The binder covered a helical stretch of the surface of thiamine diphosphokinase from Lachnospiraceae, along with an adjoining loop. The patch had a hydrophobic middle, bordered by charged side chains and a histidine. All structures and binding effects described here were predicted by computation, and none was measured.

Target sequence: MQVVIIGGGSVDTETAIRVIRREKAYIIAADRGLDYCRLLHIRPDLAVGDFDSVSAGTKELLDEFARSGIRIIELNPIKDDTDLEAALDIAMRINCDTINILGATGSRVDHILGNLTLLKKAKRNGKNAVIYDRTNRIRMISGGEKFTLAKKDQYGKYISLFPLFGECQGVSATGVFYPLDGKDIGGEDGYFTLTISNEITEDKAAFFVEKGDLLVIESRD

Starting binder, a 66-residue minibinder: MTKEDLKNPEKRIELLEEIIENIETAGKIYKVLAEEGDYDGIEYYTKILEIEMKKWKKKLEMVKNQ

Predicted structure:
């Protein structure tokens, strides 16, 4: 079972259906993610947000959902958490194999960067979270973690490693065009462009970091 | 949307735009389901679309009574 969080950023219909239909899903709509649930004909299991910015048709749907027994959690917009962070906090209390996040990209860069920190929050709580948009699949690996990916299962042509949350030590990448063998990246010298736009060249690739939190981004044009 | 809302031409245009968007989205949904061989999904979404079409027909009848 997966948990799927649908946020208010950009949600590509084809991507959303592939993620949701892949396996049994508990669906959390965060704020304007409810507009996407309406459009995709998806009944969420839970909706969370302040709901000030949802469409009028979705406000009518929200009233119908409340009457039909869908759980609604209303947030105070002044208090603190983003709607996606609140949704993640709920998702982390659910027994699931993966938390998949839609609608976390495609808007202001500051929102995108903030939403990437949710991957770190999930990892710190023993959960695997993945952000999807039309052209990207984004996850995090932490110290001592090995991640493998079959080429046949790649999300796009490119795979990139980002030490966005600070230095990553002992980074290894095998089965790719530009291999790495225990390389430190993102230290005081600051630049990590050498790990951008790699490609899987063998039947599978493997990625490892000894210390730190490393974003693994699969992408396509 | 109420019957009173549908006396407003701008609200009628919004209804038509909503219907068009839902039809376009349904097409994308069926494309994915067919590509993945998800025939249970095709059957499920066909039932959903039948329900939604009944709702749209009712709203359009309200407009036609103008």
């Amino acid at each position: 079972m997966q948990v799927v969080i649908i946020g208010g950023g950009s949600v590509d219909t084809e991507t959303a259906i592939r993620v949701i239909r892949r396996e049994k899903a508990y669906i959390i709509a965060a704020d304007r993610g409810l507009d996407y649930c309406r459009l995709l004909h998806i009944r969420p299991d839970l909706a969370v947000g302040d709901f000030d910015s949802v469409s009028a048709g979705t406000k009518e749907l929200l009233d119908e959902f409340a009457r039909s027994g869908i759980r609604i959690i209303e947030l105070n917009p002044i208090k603190d958490d983003t709607d996606l962070e609140a949704a993640l906090d709920i998702a982390m209390r659910i027994n699931c194999d993966t938390i998949n996040i839609l609608g976390a990209t495609g808007s202001r860069v500051d929102h995108i960067l903030g939403n990437l920190t949710l991957l770190k929050k999930a990892k710190r709580n023993g959960k695997n979270a993945v952000i999807y948009d039309r052209t990207n699949r984004i996850r995090m690996i932490s110290g001592g973690e090995k991640f493998t990916l079959a080429k046949k299962d790649q999300y796009g042509k490119y795979i990139s490693l980002f030490p966005l949350f600070g230095e990553c030590q002992g980074v290894s990448a095998t089965g790719v065009f530009y291999p790495l063998d225990g390389k430190d990246i993102g230290g005081e010298d600051g630049y990590f462009t050498l790990t951008i736009s790699n490609e899987i060249t063998e039947d599978k690739a493997a990625f490892f970091v000894e210390k730190g939190d490393l974003l693994v981004i699969e992408s396509r044009d | 949307m109420t019957k009173e809302d549908l006396k407003n031409p701008e609200k009628r245009i919004e209804l038509l735009e909503e219907i068009i968007e839902n039809i376009e989205t349904a097409g994308k949904i069926y494309k994915v389901l067919a590509e993945e061989g998800d025939y249970d999904g095709i059957e499920y979404y066909t039932k959903i679309l039948e329900i939604e079409m009944k709702k749209w027909k009712k709203k359009l009848e309200m407009v036609k009574n103008q």

The binder's second helix laid I29 and V32 against target I17, and E21 and T25 against target L39. Acidic binder residues paired with target R18, R21 and R38, while the third helix rested on target H41. Each round made several swaps in the parent sequence, meaning the best binder so far, and was judged against it.

## Round 1: positions 21, 31 and 41

Swapping E to S at position 21, K to R at 31 and G to A at 41 lowered predicted affinity. The short serine only grazed target L39, where glutamate had packed. Arginine kept the positive charge but lost the lysine's packing and salt bridge with target E14. Position 41 stayed marginal, while binder E36 switched its salt bridge from target R18 to R21.

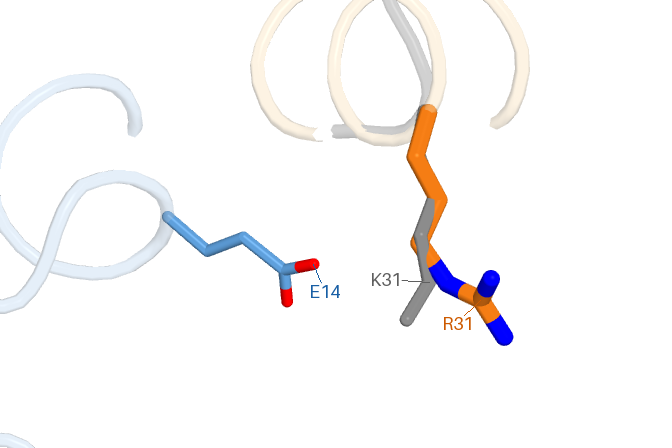
K to R at position 31 beside target E14, with the old side chain gray, the new one orange and the target blue. Throughout, dashed lines are the polar contacts of just the one model drawn; the text follows the consensus of the predictions, so the two can differ.

## Round 2: positions 29, 35 and 52

Predicted affinity fell sharply with I to T at position 29, E to N at 35 and E to L at 52. The variant could not be placed reliably on the target, so any explanation rests on the old contacts. Threonine offered less hydrophobic surface for target I17 and L40, and neutral asparagine could not replace the salt bridge to target R18.

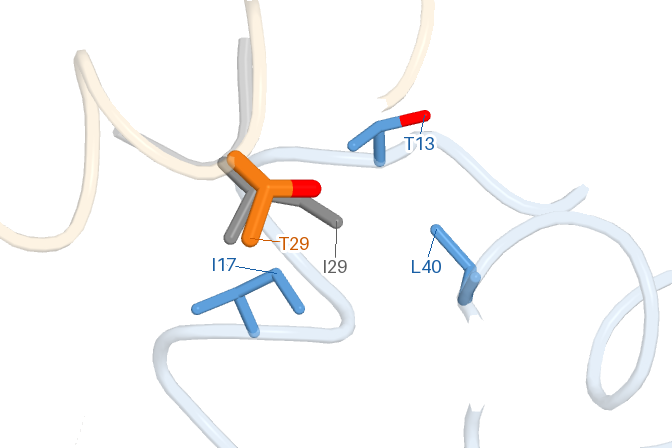
I to T at position 29, with target T13, I17 and L40.

## Round 3: positions 29, 32 and 48

I to M at position 29, V to S at 32 and I to E at 48 were together predicted to be harmful. Methionine kept the old contacts and added target T13, and glutamate still lay against target H41. Serine hydrogen-bonded to target R18 but gave up valine's packing on target I17, perhaps a poor trade. Binder K31 also lost its hold on target E14.

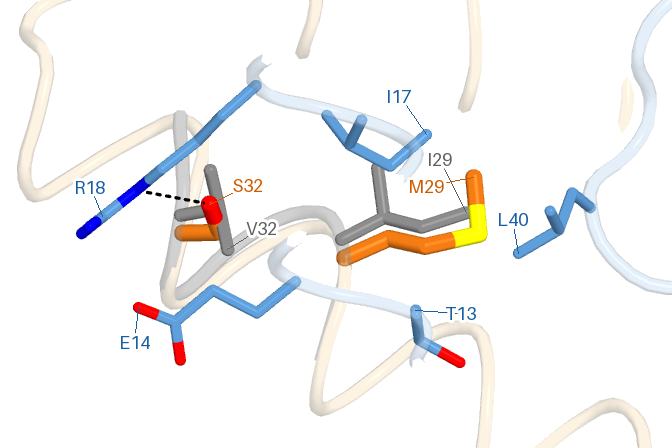
I to M at position 29 and V to S at 32, with target T13, E14, I17, R18 and L40.

## Round 4: positions 36, 38 and 52

With E to Y at position 36, D to S at 38 and E to K at 52, predicted affinity dropped steeply. No dependable binding mode emerged. The acids that had paired with target R18 and R21 were gone and a lysine was added, which probably suited this arginine-rich surface poorly.

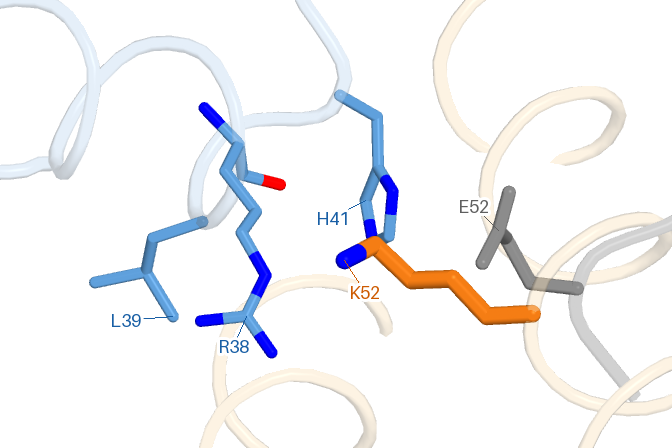
E to K at position 52, overlaid on the parent's pose, with target R38, L39 and H41.

## Round 5: positions 28, 31 and 35

The swaps K to N at position 28, K to D at 31 and E to Q at 35 were predicted to be very harmful, leaving the binder's placement uncertain. The lysines had packed on target T13 and E14. Aspartate at 31 would turn attraction to target E14 into repulsion, and glutamine lacked the charge to pair with target R18.

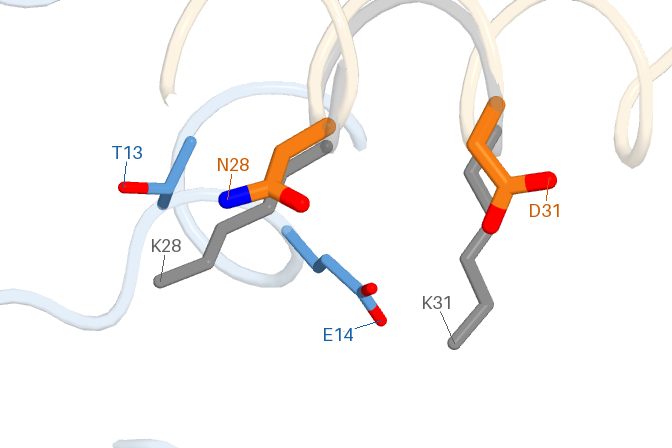
K to N at position 28 and K to D at 31, with target T13 and E14.

## Round 6: positions 1, 29, 32 and 41

M to N at position 1, I to Y at 29, V to Y at 32 and G to Q at 41 brought a large fall in predicted affinity. No reliable complex was found. Isoleucine and valine had fitted against target I17, where bulky tyrosines with polar tips may have been hard to accommodate.

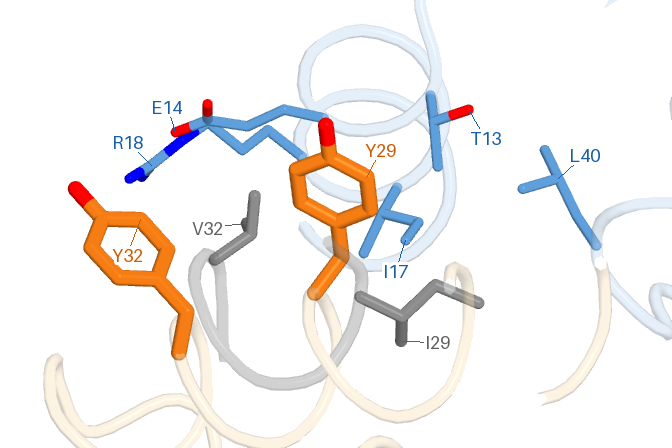
I to Y at position 29 and V to Y at 32, with target T13, E14, I17, R18 and L40.

## Round 7: positions 38, 40 and 48

Predicted affinity fell far below the parent's after D to Y at position 38, D to Q at 40 and I to H at 48, and the pose was unresolved. Binder D38 had formed a salt bridge with target R21, and D40 had brushed it, so removing both charges plausibly weakened that edge. Histidine also replaced a hydrophobic contact with target H41.

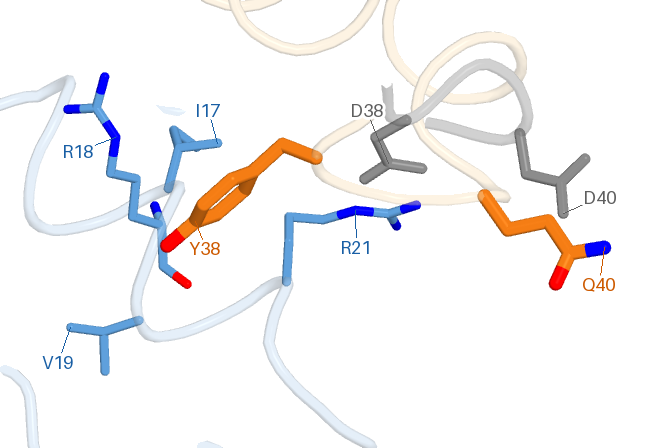
D to Y at position 38 and D to Q at 40, overlaid on the parent's pose, with target I17, R18 and R21.

## Round 8: positions 1, 29, 36 and 52

Combining M to I at position 1, I to E at 29, E to S at 36 and E to N at 52 was predicted to be severely harmful. The binder had no convincing placement. Burying glutamate against target I17 and L40 would be costly, since a charge must shed its water there. Serine also removed a salt bridge to target R18.

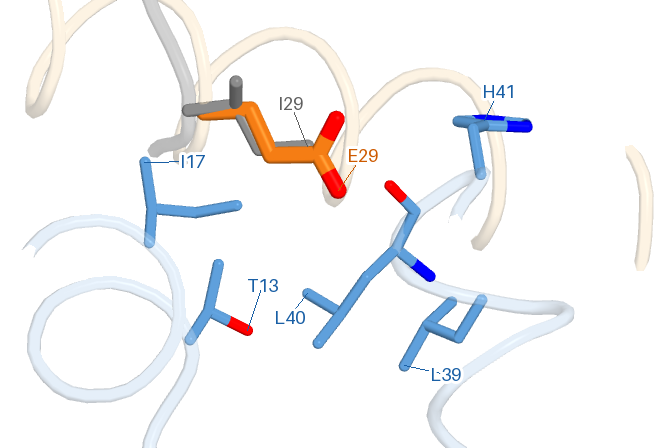
I to E at position 29, overlaid on the parent's pose, with target T13, I17, L39, L40 and H41.

## Round 9: positions 18, 31, 35 and 36

E to L at positions 18, 35 and 36, with K to R at 31, reduced predicted affinity. The leucines gave up salt bridges to target R38 and R18 and made only glancing contact at best, suggesting that charge served better at these sites. Here arginine did pair with target E14, though without the lysine's packing.

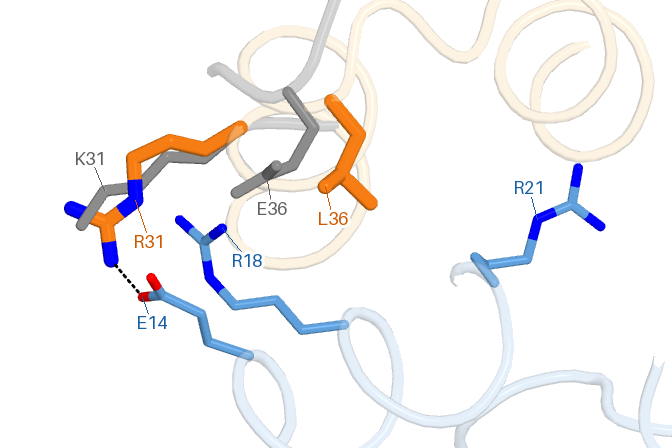
K to R at position 31 and E to L at 36, with target E14, R18 and R21.

## Round 10: positions 21, 25, 32 and 35

A steep loss of predicted affinity followed E to V at position 21, T to F at 25, V to L at 32 and E to D at 35. Without a trustworthy pose, the cause stayed unclear. Phenylalanine may have crowded target L39, and the shorter aspartate may have struggled to reach target R18.

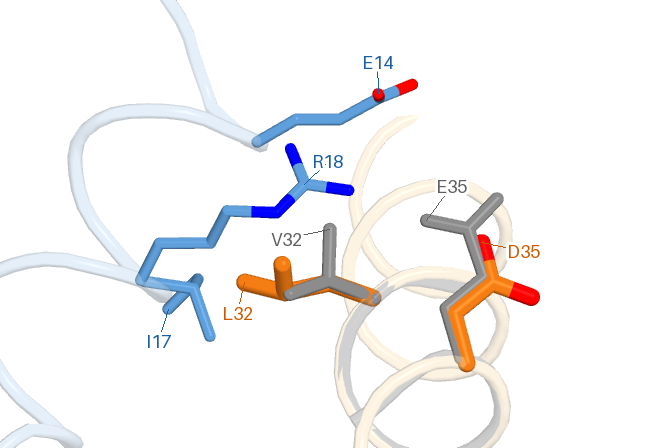
V to L at position 32 and E to D at 35, overlaid on the parent's pose, with target E14, I17 and R18.

## Round 11: positions 33, 45 and 52

L to F at position 33, Y to N at 45 and E to F at 52 cut predicted affinity heavily, and no firm pose remained. Binder L33 had only skimmed the target, but Y45 and E52 had both packed on target H41. Asparagine probably could not replace the broad face of the tyrosine ring.

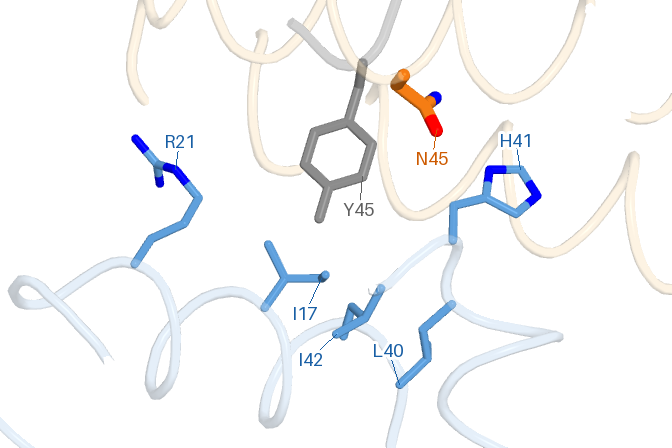
Y to N at position 45, with target I17, R21, L40, H41 and I42.

## Round 12: positions 25, 33 and 52

The set of T to K at position 25, L to A at 33 and E to D at 52 was predicted to be strongly harmful. The complex could not be modelled with confidence. A long, charged lysine may have fitted poorly where threonine met target L39, while the other swaps shortened side chains near target I17 and H41.

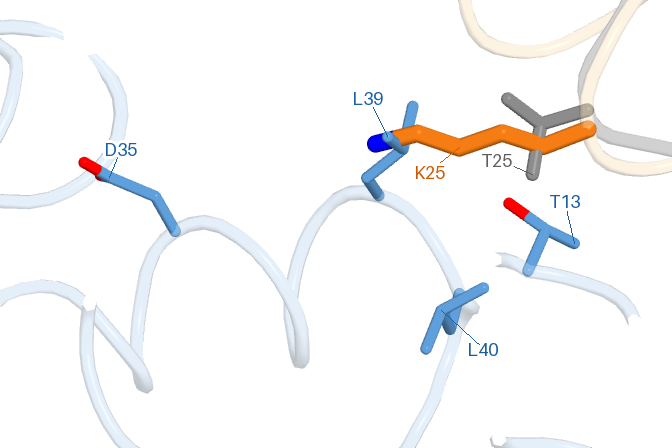
T to K at position 25, overlaid on the parent's pose, with target T13, D35, L39 and L40.

## Round 13: positions 18, 32, 36 and 52

Predicted affinity plunged with E to D at position 18, V to T at 32, E to K at 36 and E to R at 52. The binding mode was uncertain, but lysine would face a like charge in target R18, which glutamate had attracted. Threonine kept valine's shape while bringing a hydroxyl to the hydrophobic contact with target I17.

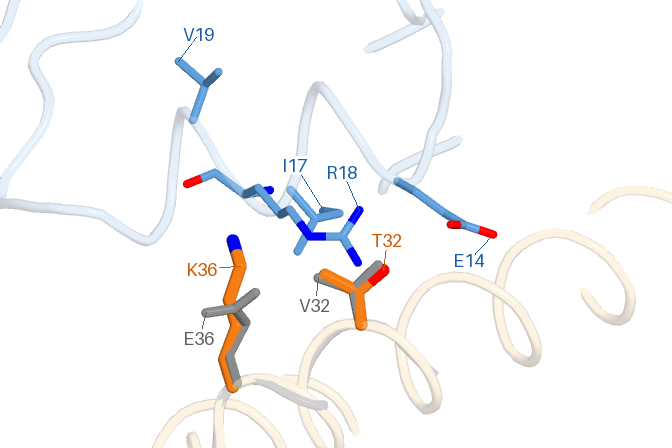
V to T at position 32 and E to K at 36, overlaid on the parent's pose, with target E14, I17 and R18.

## Round 14: positions 32, 35 and 38

After V to I at position 32, E to K at 35 and D to E at 38, predicted affinity was much lower and the pose unreliable. The charge reversal beside target R18 was the obvious suspect. However, the mild-looking swaps each added a carbon at an existing contact, with target I17 or R21, and could also have contributed.

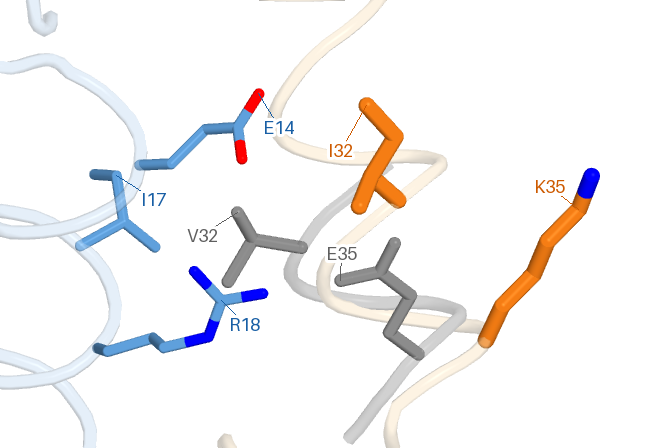
V to I at position 32 and E to K at 35, overlaid on the parent's pose, with target E14, I17 and R18.

## Round 15: positions 3, 24 and 30

K to A at position 3, E to D at 24 and Y to F at 30 raised predicted affinity, and this variant became the parent sequence. None of these residues made lasting contact with the target before or after, so their contacts did not explain the gain. An effect on the binder's own fold was possible.

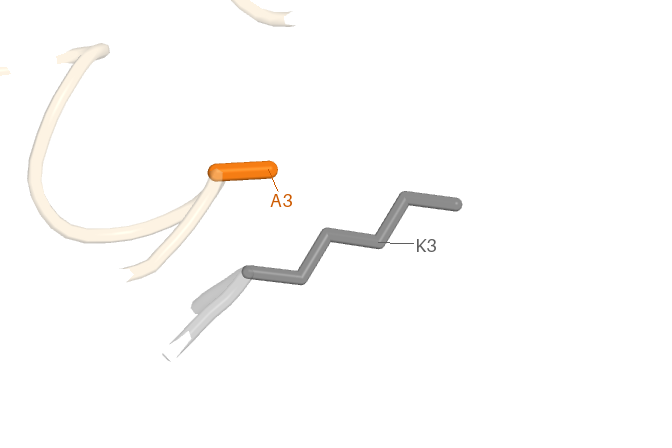
K to A at position 3, with no target residue near enough to draw.

## Round 16: positions 21, 22, 26 and 52

E to L at position 21, N to E at 22, A to L at 26 and E to Q at 52 were jointly predicted to be helpful, and all were carried into the new parent sequence. Leucine at 21 kept the packing on target L39, plausibly as a better hydrophobic match. Position 22 remained peripheral, and L26 now brushed target H41. Glutamine packed on that histidine as glutamate had, and binder Y45 regained its starting contact there. No swap could be credited alone.

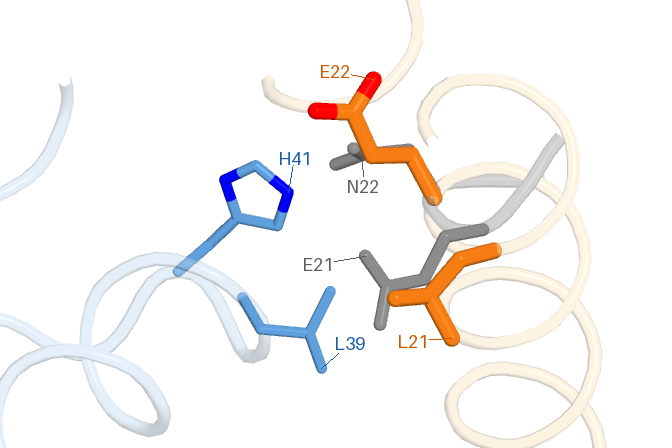
E to L at position 21 and N to E at 22, with target L39 and H41.

## Round 17: positions 18, 29, 32 and 33

Predicted affinity fell with E to W at position 18, I to F at 29, V to L at 32 and L to F at 33. Tryptophan traded the salt bridge to target R38 for packing on target R38 and L39. Binder F29 kept the old contacts and F33 packed on target I17 and R21, but L32 lost target I17. Binder K28 and K31 let go of target T13 and E14, suggesting that the extra bulk had shifted the helix.

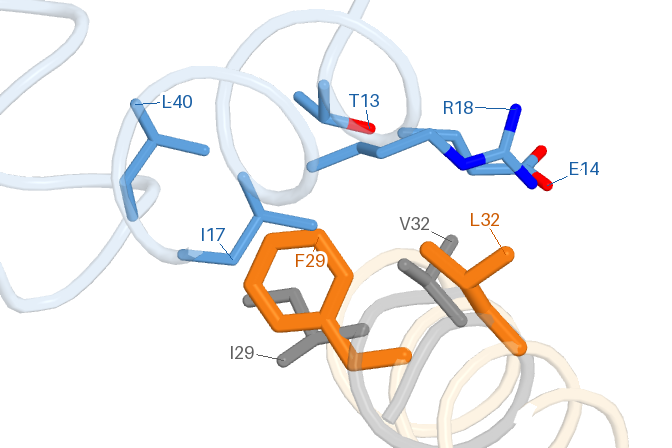
I to F at position 29 and V to L at 32, with target T13, E14, I17, R18 and L40.

## Round 18: positions 21, 36, 44 and 52

L to Y at position 21, E to R at 36, Y to R at 44 and Q to N at 52 were predicted to be harmful as a group. Tyrosine still packed on target L39, R44 kept the hydrogen bond to the backbone of target H41, and N52 exchanged packing on that histidine for a hydrogen bond. The likelier costs were electrostatic: binder R36 sat near target arginines with no salt bridge, and binder E18 lost its pairing with target R38.

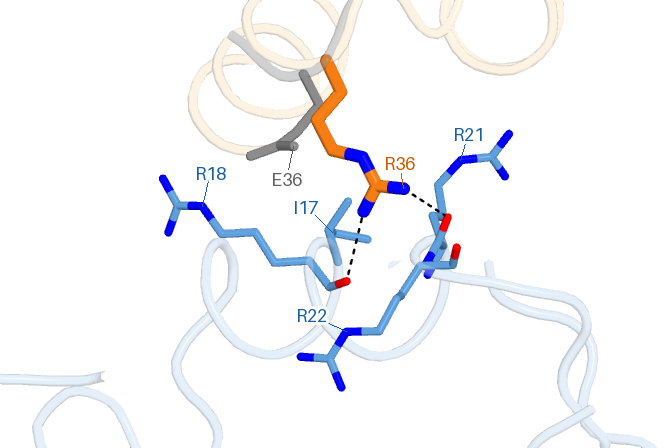
E to R at position 36, with target I17, R18, R21 and R22.

## What the predictions favored

The best design came from round 16 and carried the swaps of rounds 15 and 16. Its interface was modelled with confidence, and its predicted affinity was far above that of the starting binder.

Final binder: MTAEDLKNPEKRIELLEEIILEIDTLGKIFKVLAEEGDYDGIEYYTKILEIQMKKWKKKLEMVKNQ

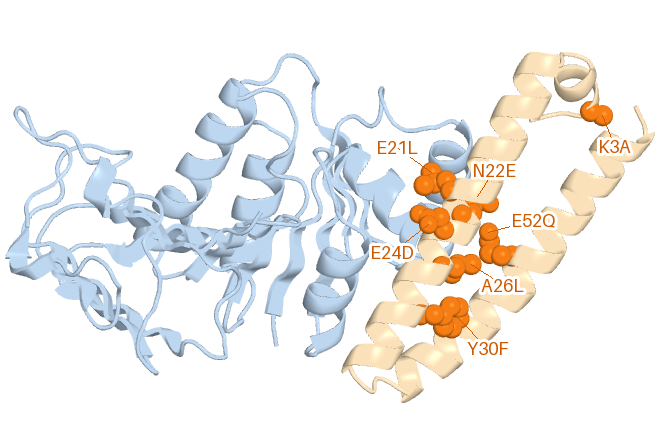
The final complex, with the target pale blue, the binder pale orange and side chains that differ from the start as orange spheres.

Because swaps came in groups, the preferences at single positions remained inferences. The predictions favored a compact hydrophobic center, with binder I29 and V32 on target I17, and L21 and T25 on target L39. Around it they favored matched charges: acids at binder positions 18, 35, 36 and 38 for target R38, R18 and R21, and lysines at 28 and 31 beside target T13 and E14. On the third helix, binder Y45, I48 and Q52 packed on target H41, while Y44 and Y45 hydrogen-bonded to the backbone of target H41 and L40.

The changes to avoid were those that recurred in variants with lower predicted affinity: polar or bulkier side chains at binder positions 29 and 32, loss of the acids facing the target's arginines, and positive charges in their place.